The target is a DUF6950 domain-containing protein from Enterobacteriaceae.

Target sequence: MLNQDYIKQALITDFINETVGHQFEYGKYDCNLQMVKLVDILTGSDHYQKLHNKYSCPKTGFALSKKEIGFTDTMSFINHYFDQEELPSFDNGNILVFSQKQRNKKTYHVALVYSGYALAVNGRGVYQMVPASMVEYESSWRIKPCQ

Starting antibody Fv, numbered sequentially along each chain: VH: QVQLPESGPRLVKPSETLSLTCSVSGESINNRYSWWTWIRQHPGKGLEWIGNIEYTGTTNYSPSLKTRLTISIDTSKNQFYLRLNSATAADTAVYYCARLELKINRDGSSYLVMDVWGQGTTVTVSS VL: DIVMTQSPLSLPVTPGEPASISCRSSQSFPKYTAVNEIDWYLQKPGQSPQLLIYLVSFRASGVPDRFSGSGSGTYFTLKISRVEAEDVGVYYCMQISPHTDTFGQGTKVEIK

Predicted starting complex, target first:
């Protein structure tokens, strides 16, 4: 009998493999959707299907998230499901968080960690797996223990 | 082994169209991980990126050449092409085709590199 | 438009001595990019360019460990810890961008 950790690992790797090589695109291939999918796999939630292919820009994506899954922004979702690490471990299912400030607004981005690599957008605007340690992150986060 | 031989006329008259073919051997050009690329090098100068094409036909062009430039692809012939209209002496160069590829390793890691280059073909634009 | 500026453009070296080449990009990496996409190529005399370094610091297969890359933001460096005769040629950095790939001007390394 396959245990639950084996099934979760297969689901995460299948999702990563399907994502690699695709162009970044809001509502289809974006880092918030990847984090939502990861959380669904790890916790048994069903957030991804309520969001995927249903928005095309950040504003409509956050409005849809508030309506359908109850989260208004990226950091509120992170704080609900993840604990911040003092030192990055790069364990499977961790996320690396970074931000970009434009005028007075800060936007957050995430990179999913798996097998010592991070799922990140490259210079071509395409998803690839790079060594997690080379991502210029601001914080590292671990999934909260099952309750 | 993947190889990218360039072919076409080595001498082009001014105002005519410079046309080159890159024949891809050792793999299918119909590859979503690849950007099929043209690069040139003027005598005694450095490398200049010209443009690329994906198997879908999507192109990107150097801004300095865009108005004269057409890159096209024929997946049934496993070839991609360069056309540069209204040639001048300033277009005299060695022309390379190259493959920019997102490489995916067995461990799931990936990296984006221009790992395969043709041998280059010299095109002279002269009256 | 992105401009990649290499320095120096000509680098005569004595065999066994170190060499250092810098590359500066006119633009920061795009929004949503978590990593720098800088590669280094060597064009030996009479040859097509060949890959040396990818993702700033990773050596391509078969590249000796005397070659190393580093940098972040808009400033990147290629170092050769001890130059050998086979290292002569022109070194190019390249930045990959969403709609263009941009080479530096090249650095010619030659034996004194």
């Amino acid at each position: 009998m396959l245990n639950q950790d084996y099934i979760k690992q297969a689901l995460i790797t299948d999702f990563i493999n399907e994502t690699v090589g695709h162009q970044f695109e809001y509502g289809k291939y974006d880092c918030n959707l990847q984090m939502v999918k990861l959380v669904d796999i790890l916790t048994g939630s069903d957030h991804y299907q309520k969001l995927h292919n249903k928005y095309s820009c950040p504003k409509t994506g956050f409005a849809l998230s508030k309506k359908e899954i109850g989260f208004t922004d990226t950091m509120s979702f992170i704080n609900h499901y993840f604990d911040q690490e003092e030192l990055p471990s790069f364990d499977n299912g961790n996320i690396l968080v970074f931000s970009q400030k434009q005028r007075n607004k800060k936007t957050y981005h995430v990179a999913l960690v798996y097998s010592g690599y991070a799922l990140a957008v490259n210079g071509r605007g395409v998803y690839q797996m790079v060594p997690a340690s080379m991502v210029e992150y601001e914080s590292s986060w671990r999934i909260k223990p099952c309750q | 082994q993947v190889q990218l031989p360039e072919s076409g006329p080595r001498l082009v008259k001014p105002s005519e169209t410079l046309s080159l073919t890159c024949s891809v051997s050792g793999e299918s050009i119909n590859n979503r991980y690849s950007w099929w690329t043209w690069i040139r090098q003027h005598p005694g100068k450095g490398l200049e990126w010209i443009g690329n094409i994906e198997y879908t036909g999507t192109t990107n062009y150097s801004p300095s050449l865009k108005t004269r430039l057409t890159i096209s692809i024929d997946t049934s012939k496993n070839q991609f092409y360069l056309r540069l209209n209204s040639a001048t002496a300033a277009d005299t160069a060695v022309y390379y085709c190259a493959r920019l590829e997102l490489k995916i390793n067995r461990d799931g890691s990936s990296y984006l590199v221009m790992d395969v280059w043709g041998q280059g073909t010299t095109v002279t634009v002269s009256s | 438009d992105i401009v990649m500026t290499q320095s120096p453009l000509s680098l005569p070296v004595t065999p066994g001595e170190p060499a250092s080449i810098s590359c500066r990009s006119s633009q920061s990496f795009p929004k949503y990019t978590a990593v720098n996409e800088i590669d280094w190529y060597l064009q030996k005399p009479g040859q097509s360019p060949q890959l040396l370094i990818y993702l700033v610091s990773f050596r391509a297969s078969g590249v000796p460990d005397r070659f190393s890359g580093s940098g972040s933001g808009t400033y990147f460096t290629l170092k050769i810890s001890r130059v050998e005769a086979e290292d002569v040629g022109v070194y190019y950095c390249m930045q990959i961008s969403p709609h263009t790939d941009t080479f530096g001007q090249g650095t010619k390394v030659e034996i004194k």

All structures here are predicted, and the effect of each mutation is inferred from those predictions rather than measured.

What does heavy-chain L102→W + light-chain A34→F do to the starting design, the first parent? L102 rests against target Q128, and A34 against target F98 and V135.

Result: Computed binding goes down sharply, and the parent stays. The mutant cannot be placed reliably on the target. Both new side chains are bulkier, so crowding is plausible, but either could be responsible.

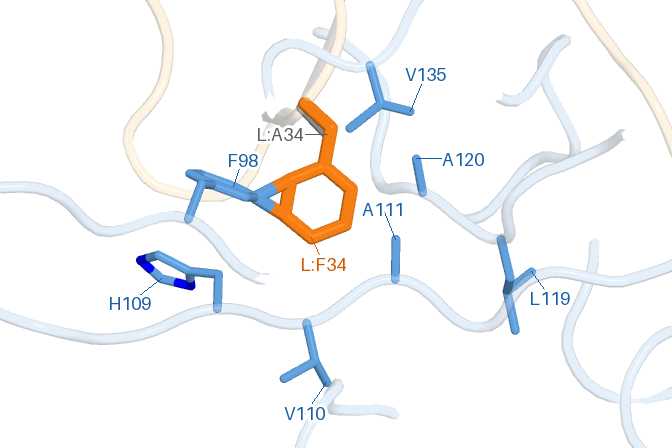
Light-chain A34→F is shown near target F98, A120 and V135, with the old side chain gray, the new one orange and target residues blue. Dashes in these pictures mark polar contacts in a single prediction; a bond that most other predictions lack is treated as absent in the text.

How does heavy-chain Y111→R + light-chain D101→Y fare? Y111 only grazes target Q128, while D101 forms a salt bridge with target R124.

Result: There is a large drop in computed binding, and the mutant is discarded. No dependable pose emerges. Tyrosine cannot replace aspartate's negative charge opposite R124, which is a likely cause, though the added arginine may contribute.

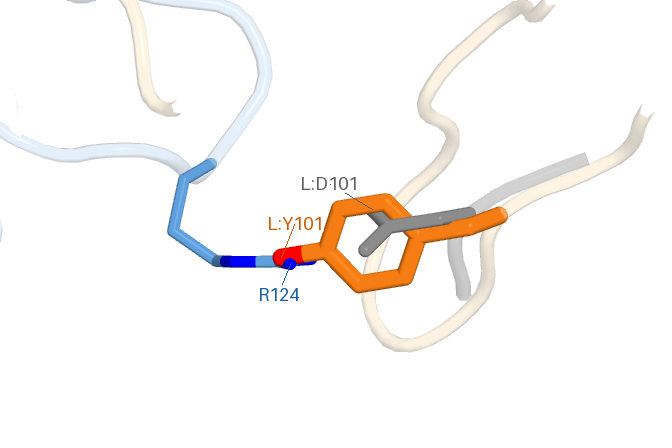
Light-chain D101→Y is overlaid on the parent's pose beside target R124.

What happens with heavy-chain Y33→E alone? This CDR-H1 tyrosine lies against target G21.

Result: Computed binding goes down, so the tyrosine stays. E33 makes no lasting contact with the target. Glycine leaves the backbone exposed, and a flat ring probably covers it better than a flexible, charged side chain does.

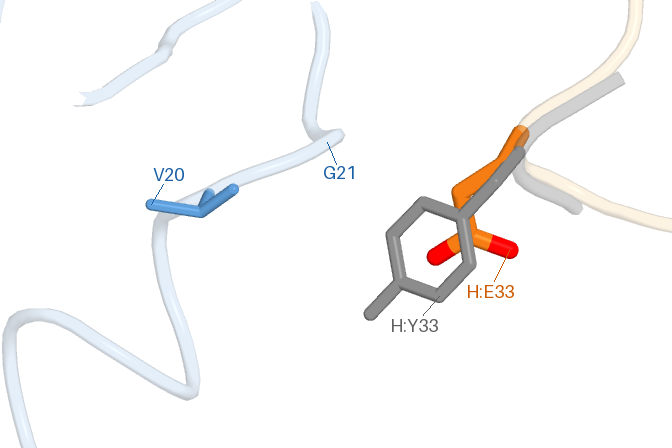
Heavy-chain Y33→E is shown with target V20 and G21.

What follows from heavy-chain S110→D + light-chain L55→M? S110 hydrogen-bonds to target Q128 and M129, largely through backbone atoms, and L55 touches target V130 and M134.

Result: Computed binding holds about level, and the parent is kept. D110 packs against Q128 and M129 and still hydrogen-bonds to both, although the backbone-to-backbone bond with M129 disappears. M55 covers the same hydrophobic residues as leucine. Heavy-chain D107 loses target Y117 and light-chain Y32 loses target F24, so gains and losses may cancel.

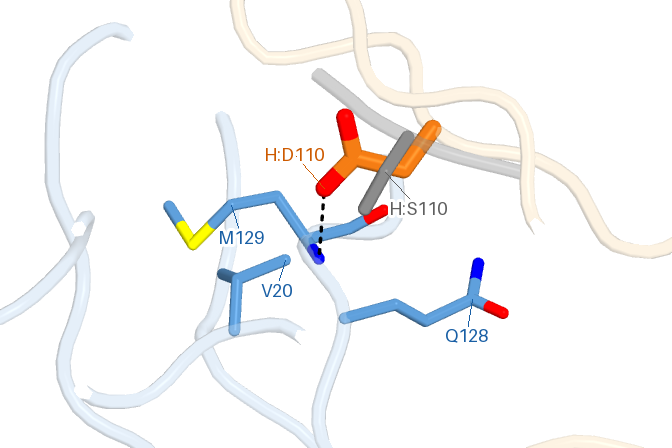
Heavy-chain S110→D is shown with target V20, Q128 and M129.

What is the effect of heavy-chain I104→K + light-chain K31→E? I104 contacts target V20, while K31 lies along target Q100 and hydrogen-bonds to target Q102.

Result: Computed binding goes up, and this mutant becomes the parent. K104 still touches V20, presumably through its long hydrocarbon stem. E31 hydrogen-bonds to target Y26, uses its backbone to bond to Q100, and packs against Q100 and H109. Heavy-chain Y111 and L112 also gain contacts, while a few others fade. An acid may suit this polar patch better than lysine, but the two mutations' effects cannot be separated.

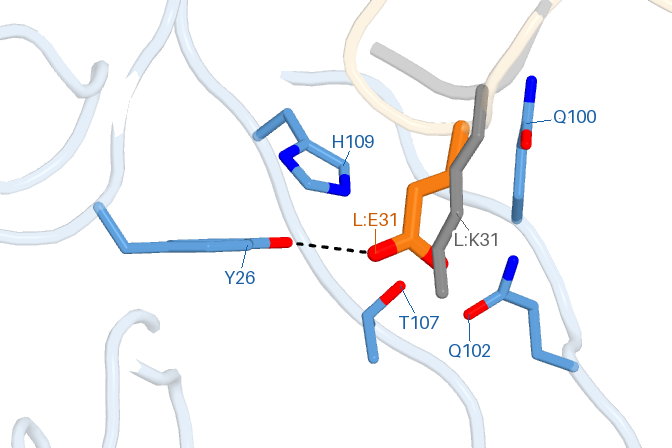
Light-chain K31→E is shown among target Y26, Q100, Q102, T107 and H109.

Where does light-chain T33→V + V35→F lead? In the parent, both CDR-L1 residues touch target N122, and V35 also meets target V135.

Result: The pair sends computed binding up and is carried forward. V33 keeps the N122 contact, while F35 spreads across target A120, V121, N122, V130 and M134. Heavy-chain D107 packs against target Y117 again, though Y111 and L112 lose their recent contacts. A ring filling this mostly hydrophobic surface is an appealing explanation, but V33 may share the credit.

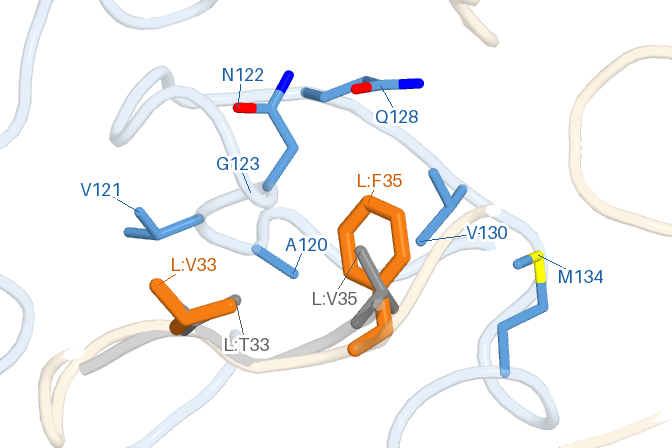
Light-chain V35→F + T33→V is shown with target A120, V121, N122, G123, V130 and M134.

What comes of heavy-chain L100→H + light-chain E37→D? L100 just brushes target R124, and E37 now scarcely reaches target Q128.

Result: Computed binding hardly moves, and neither mutation is kept. H100 hydrogen-bonds to R124, and D37 packs against target G123 and bonds to its backbone. These new hydrogen bonds may do little more than replace bonds to water.

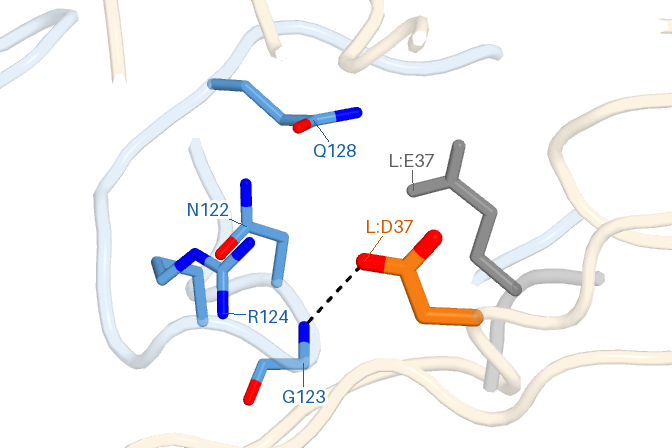
Light-chain E37→D is shown with target N122, G123, R124 and Q128.

How does light-chain Y32→N + E37→D compare with the parent? Y32 sits against target F24, H109 and V121, and E37 has only its faint contact with target Q128.

Result: The two are about even in computed binding, so the parent remains. N32 still touches F24, while D37 has no consistent partner. The backbones of light-chain N32 and V33 now bond to target Q100, replacing those of F29 and E31. This rearrangement of CDR-L1 may make up for the lost ring.

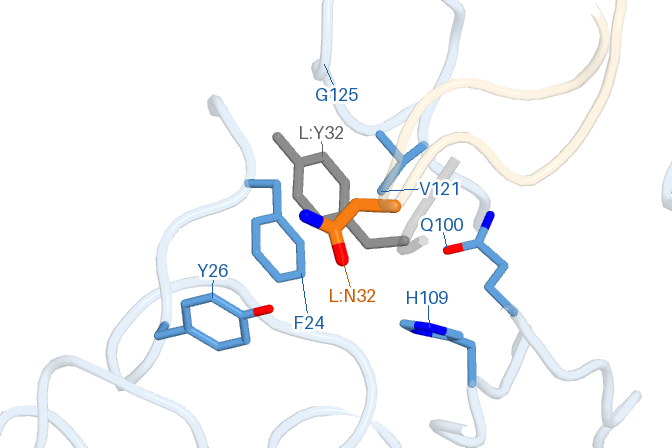
Light-chain Y32→N is shown with target F24, Y26, Q100, H109 and V121.

What does light-chain D101→N do by itself? The CDR-L3 aspartate is salt-bridged to target R124.

Result: Down goes computed binding, by a wide margin, and D101 is retained. The mutant has no trustworthy pose. Asparagine is nearly the same size and shape as aspartate but is neutral, which points to the negative charge as what matters here.

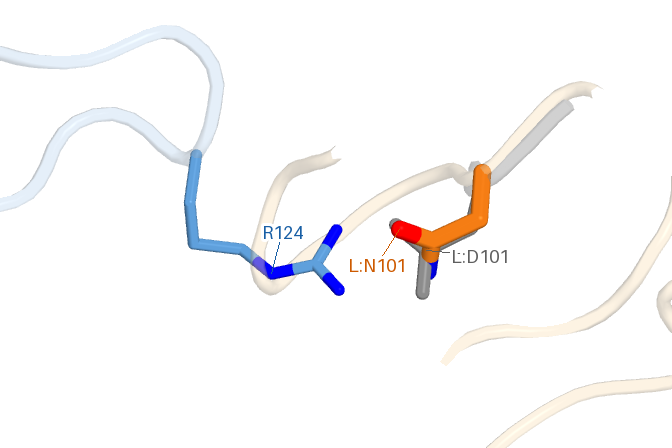
Light-chain D101→N is overlaid on the parent's pose next to target R124.

What about light-chain F35→I + D101→G? F35 covers target A120, V121, N122, V130 and M134, and D101 pairs with target R124.

Result: Computed binding goes down, and the parent stands. G101 has no stable target contact, and light-chain S97 loses its backbone bond to R124. I35 packs against target N122, Q128, V130 and V135 and forms backbone bonds with V121 and G123. The missing salt bridge probably contributes again. The drop is smaller than with D101→N, perhaps because the new backbone bonds help hold the pose.

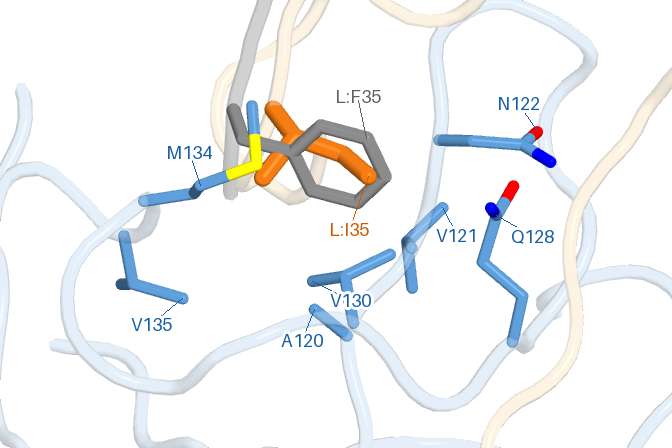
Light-chain F35→I is shown with target A120, V121, N122, Q128, V130, M134 and V135.

How does heavy-chain R32→W + L102→I turn out? R32 hydrogen-bonds to target H22, and L102 touches target V20 and Q128.

Result: A steep fall in computed binding rules this mutant out. W32 lies against target G21 without the H22 bond, and I102 keeps Q128 but not V20. Heavy-chain Y33 loses G21, K104 loses V20, and S110 loses its backbone bond to Q128. Despite some new packing elsewhere, the heavy chain's hold on V20 to H22 seems to loosen, and either mutation could be the cause.

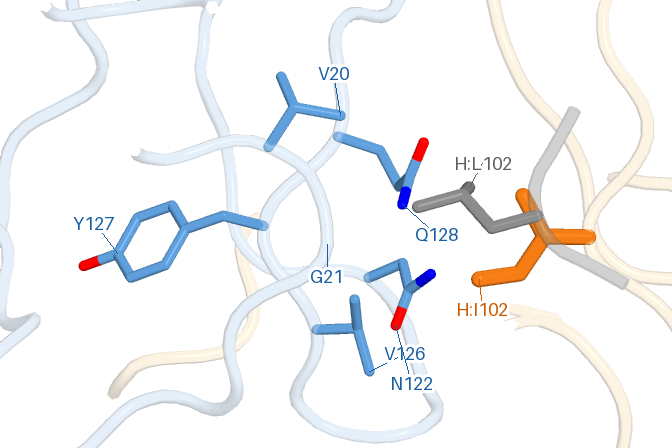
Heavy-chain L102→I is shown with target V20, G21, V126, Y127 and Q128.

What changes with light-chain S97→G? This CDR-L3 serine hydrogen-bonds to target R124 through its backbone.

Result: Computed binding goes up, giving a new parent. G97 keeps the bond, which needs no side chain, while light-chain F29 and E31 lose their backbone bonds to target Q100. The contacts do not explain the gain, though glycine may let the loop settle with less strain.

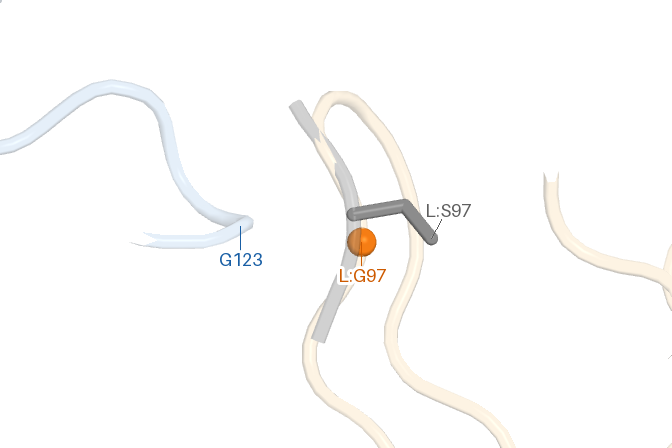
Light-chain S97→G is shown near target G123.

What is the outcome of heavy-chain L100→N + light-chain V56→I? L100 makes only glancing contact with target R124, as V56 does with target M134.

Result: Computed binding is essentially unchanged, and the parent is retained. N100 hydrogen-bonds to R124 and I56 packs against M134, but light-chain G97 loses its bond to R124. As with histidine at heavy-chain 100, a new partner for the arginine brings no evident gain, here perhaps because one bond replaces another.

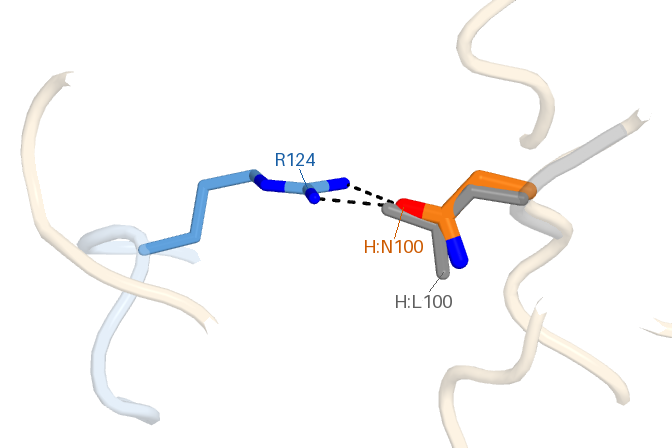
Heavy-chain L100→N is shown beside target R124.

What does heavy-chain L102→E + light-chain Y32→L do? L102 rests on target V20 and Q128, and Y32 on target F24, H109 and V121.

Result: Computed binding goes far down, and the mutant is dropped. Its position on the target is too uncertain to give contacts. An earlier mutant tolerates losing the Y32 ring, so a charge beside hydrophobic V20 is the stronger suspect, although neither mutation is tested alone.

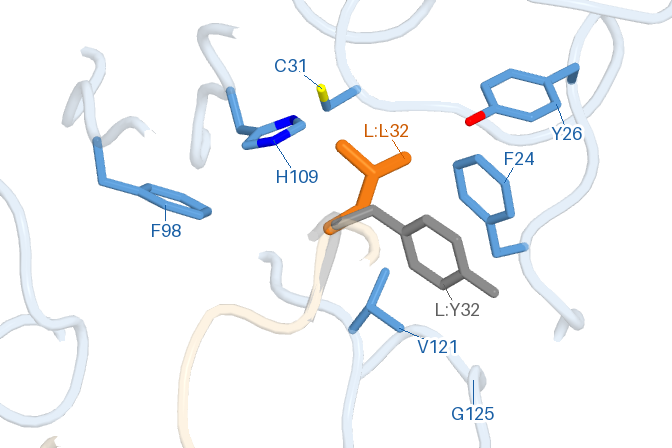
Light-chain Y32→L is shown with target F24, Y26, F98, H109 and V121.

The best design overall carries heavy-chain I104→K and light-chain K31→E + T33→V + V35→F + S97→G. Its interface is predicted with confidence, and its computed binding is far above that of the starting design.

Final sequence: VH: QVQLPESGPRLVKPSETLSLTCSVSGESINNRYSWWTWIRQHPGKGLEWIGNIEYTGTTNYSPSLKTRLTISIDTSKNQFYLRLNSATAADTAVYYCARLELKKNRDGSSYLVMDVWGQGTTVTVSS VL: DIVMTQSPLSLPVTPGEPASISCRSSQSFPEYVAFNEIDWYLQKPGQSPQLLIYLVSFRASGVPDRFSGSGSGTYFTLKISRVEAEDVGVYYCMQIGPHTDTFGQGTKVEIK

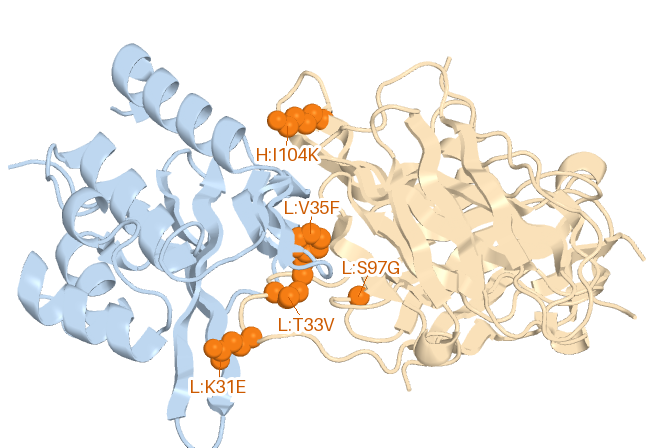
The final complex is shown with the target pale blue, the binder pale orange and the side chains that differ from the start as orange spheres.

What, then, does this target want from a binder? Most clearly, the predictions favor aspartate at light-chain 101 opposite target R124, with glycine at light-chain 97 bonding to the same arginine through its backbone. In CDR-L1 they favor an aromatic ring at 35 over target A120, V121, V130 and M134, valine at 33 against target N122, and glutamate at 31 near target Q100, T107 and H109. These three each arrive with another mutation, so their individual worth is uncertain.

On the heavy chain, the predictions favor keeping Y33 against target G21, R32 bonded to target H22, and L102 against target V20 and Q128, with lysine at 104 also touching V20. Heavy-chain W35 on target R124 and V126, and the CDR-H3 contacts with target Y117, Q128 and M129, round out the modelled interface.

The predictions argue against removing the charge at light-chain 101 or putting glutamate at heavy-chain 33. Replacing heavy-chain L102 or enlarging light-chain A34 also looks risky, though these are only tried in pairs. Mutants that add contacts at heavy-chain 100 or light-chain 37 and 56 show no clear gain in computed binding.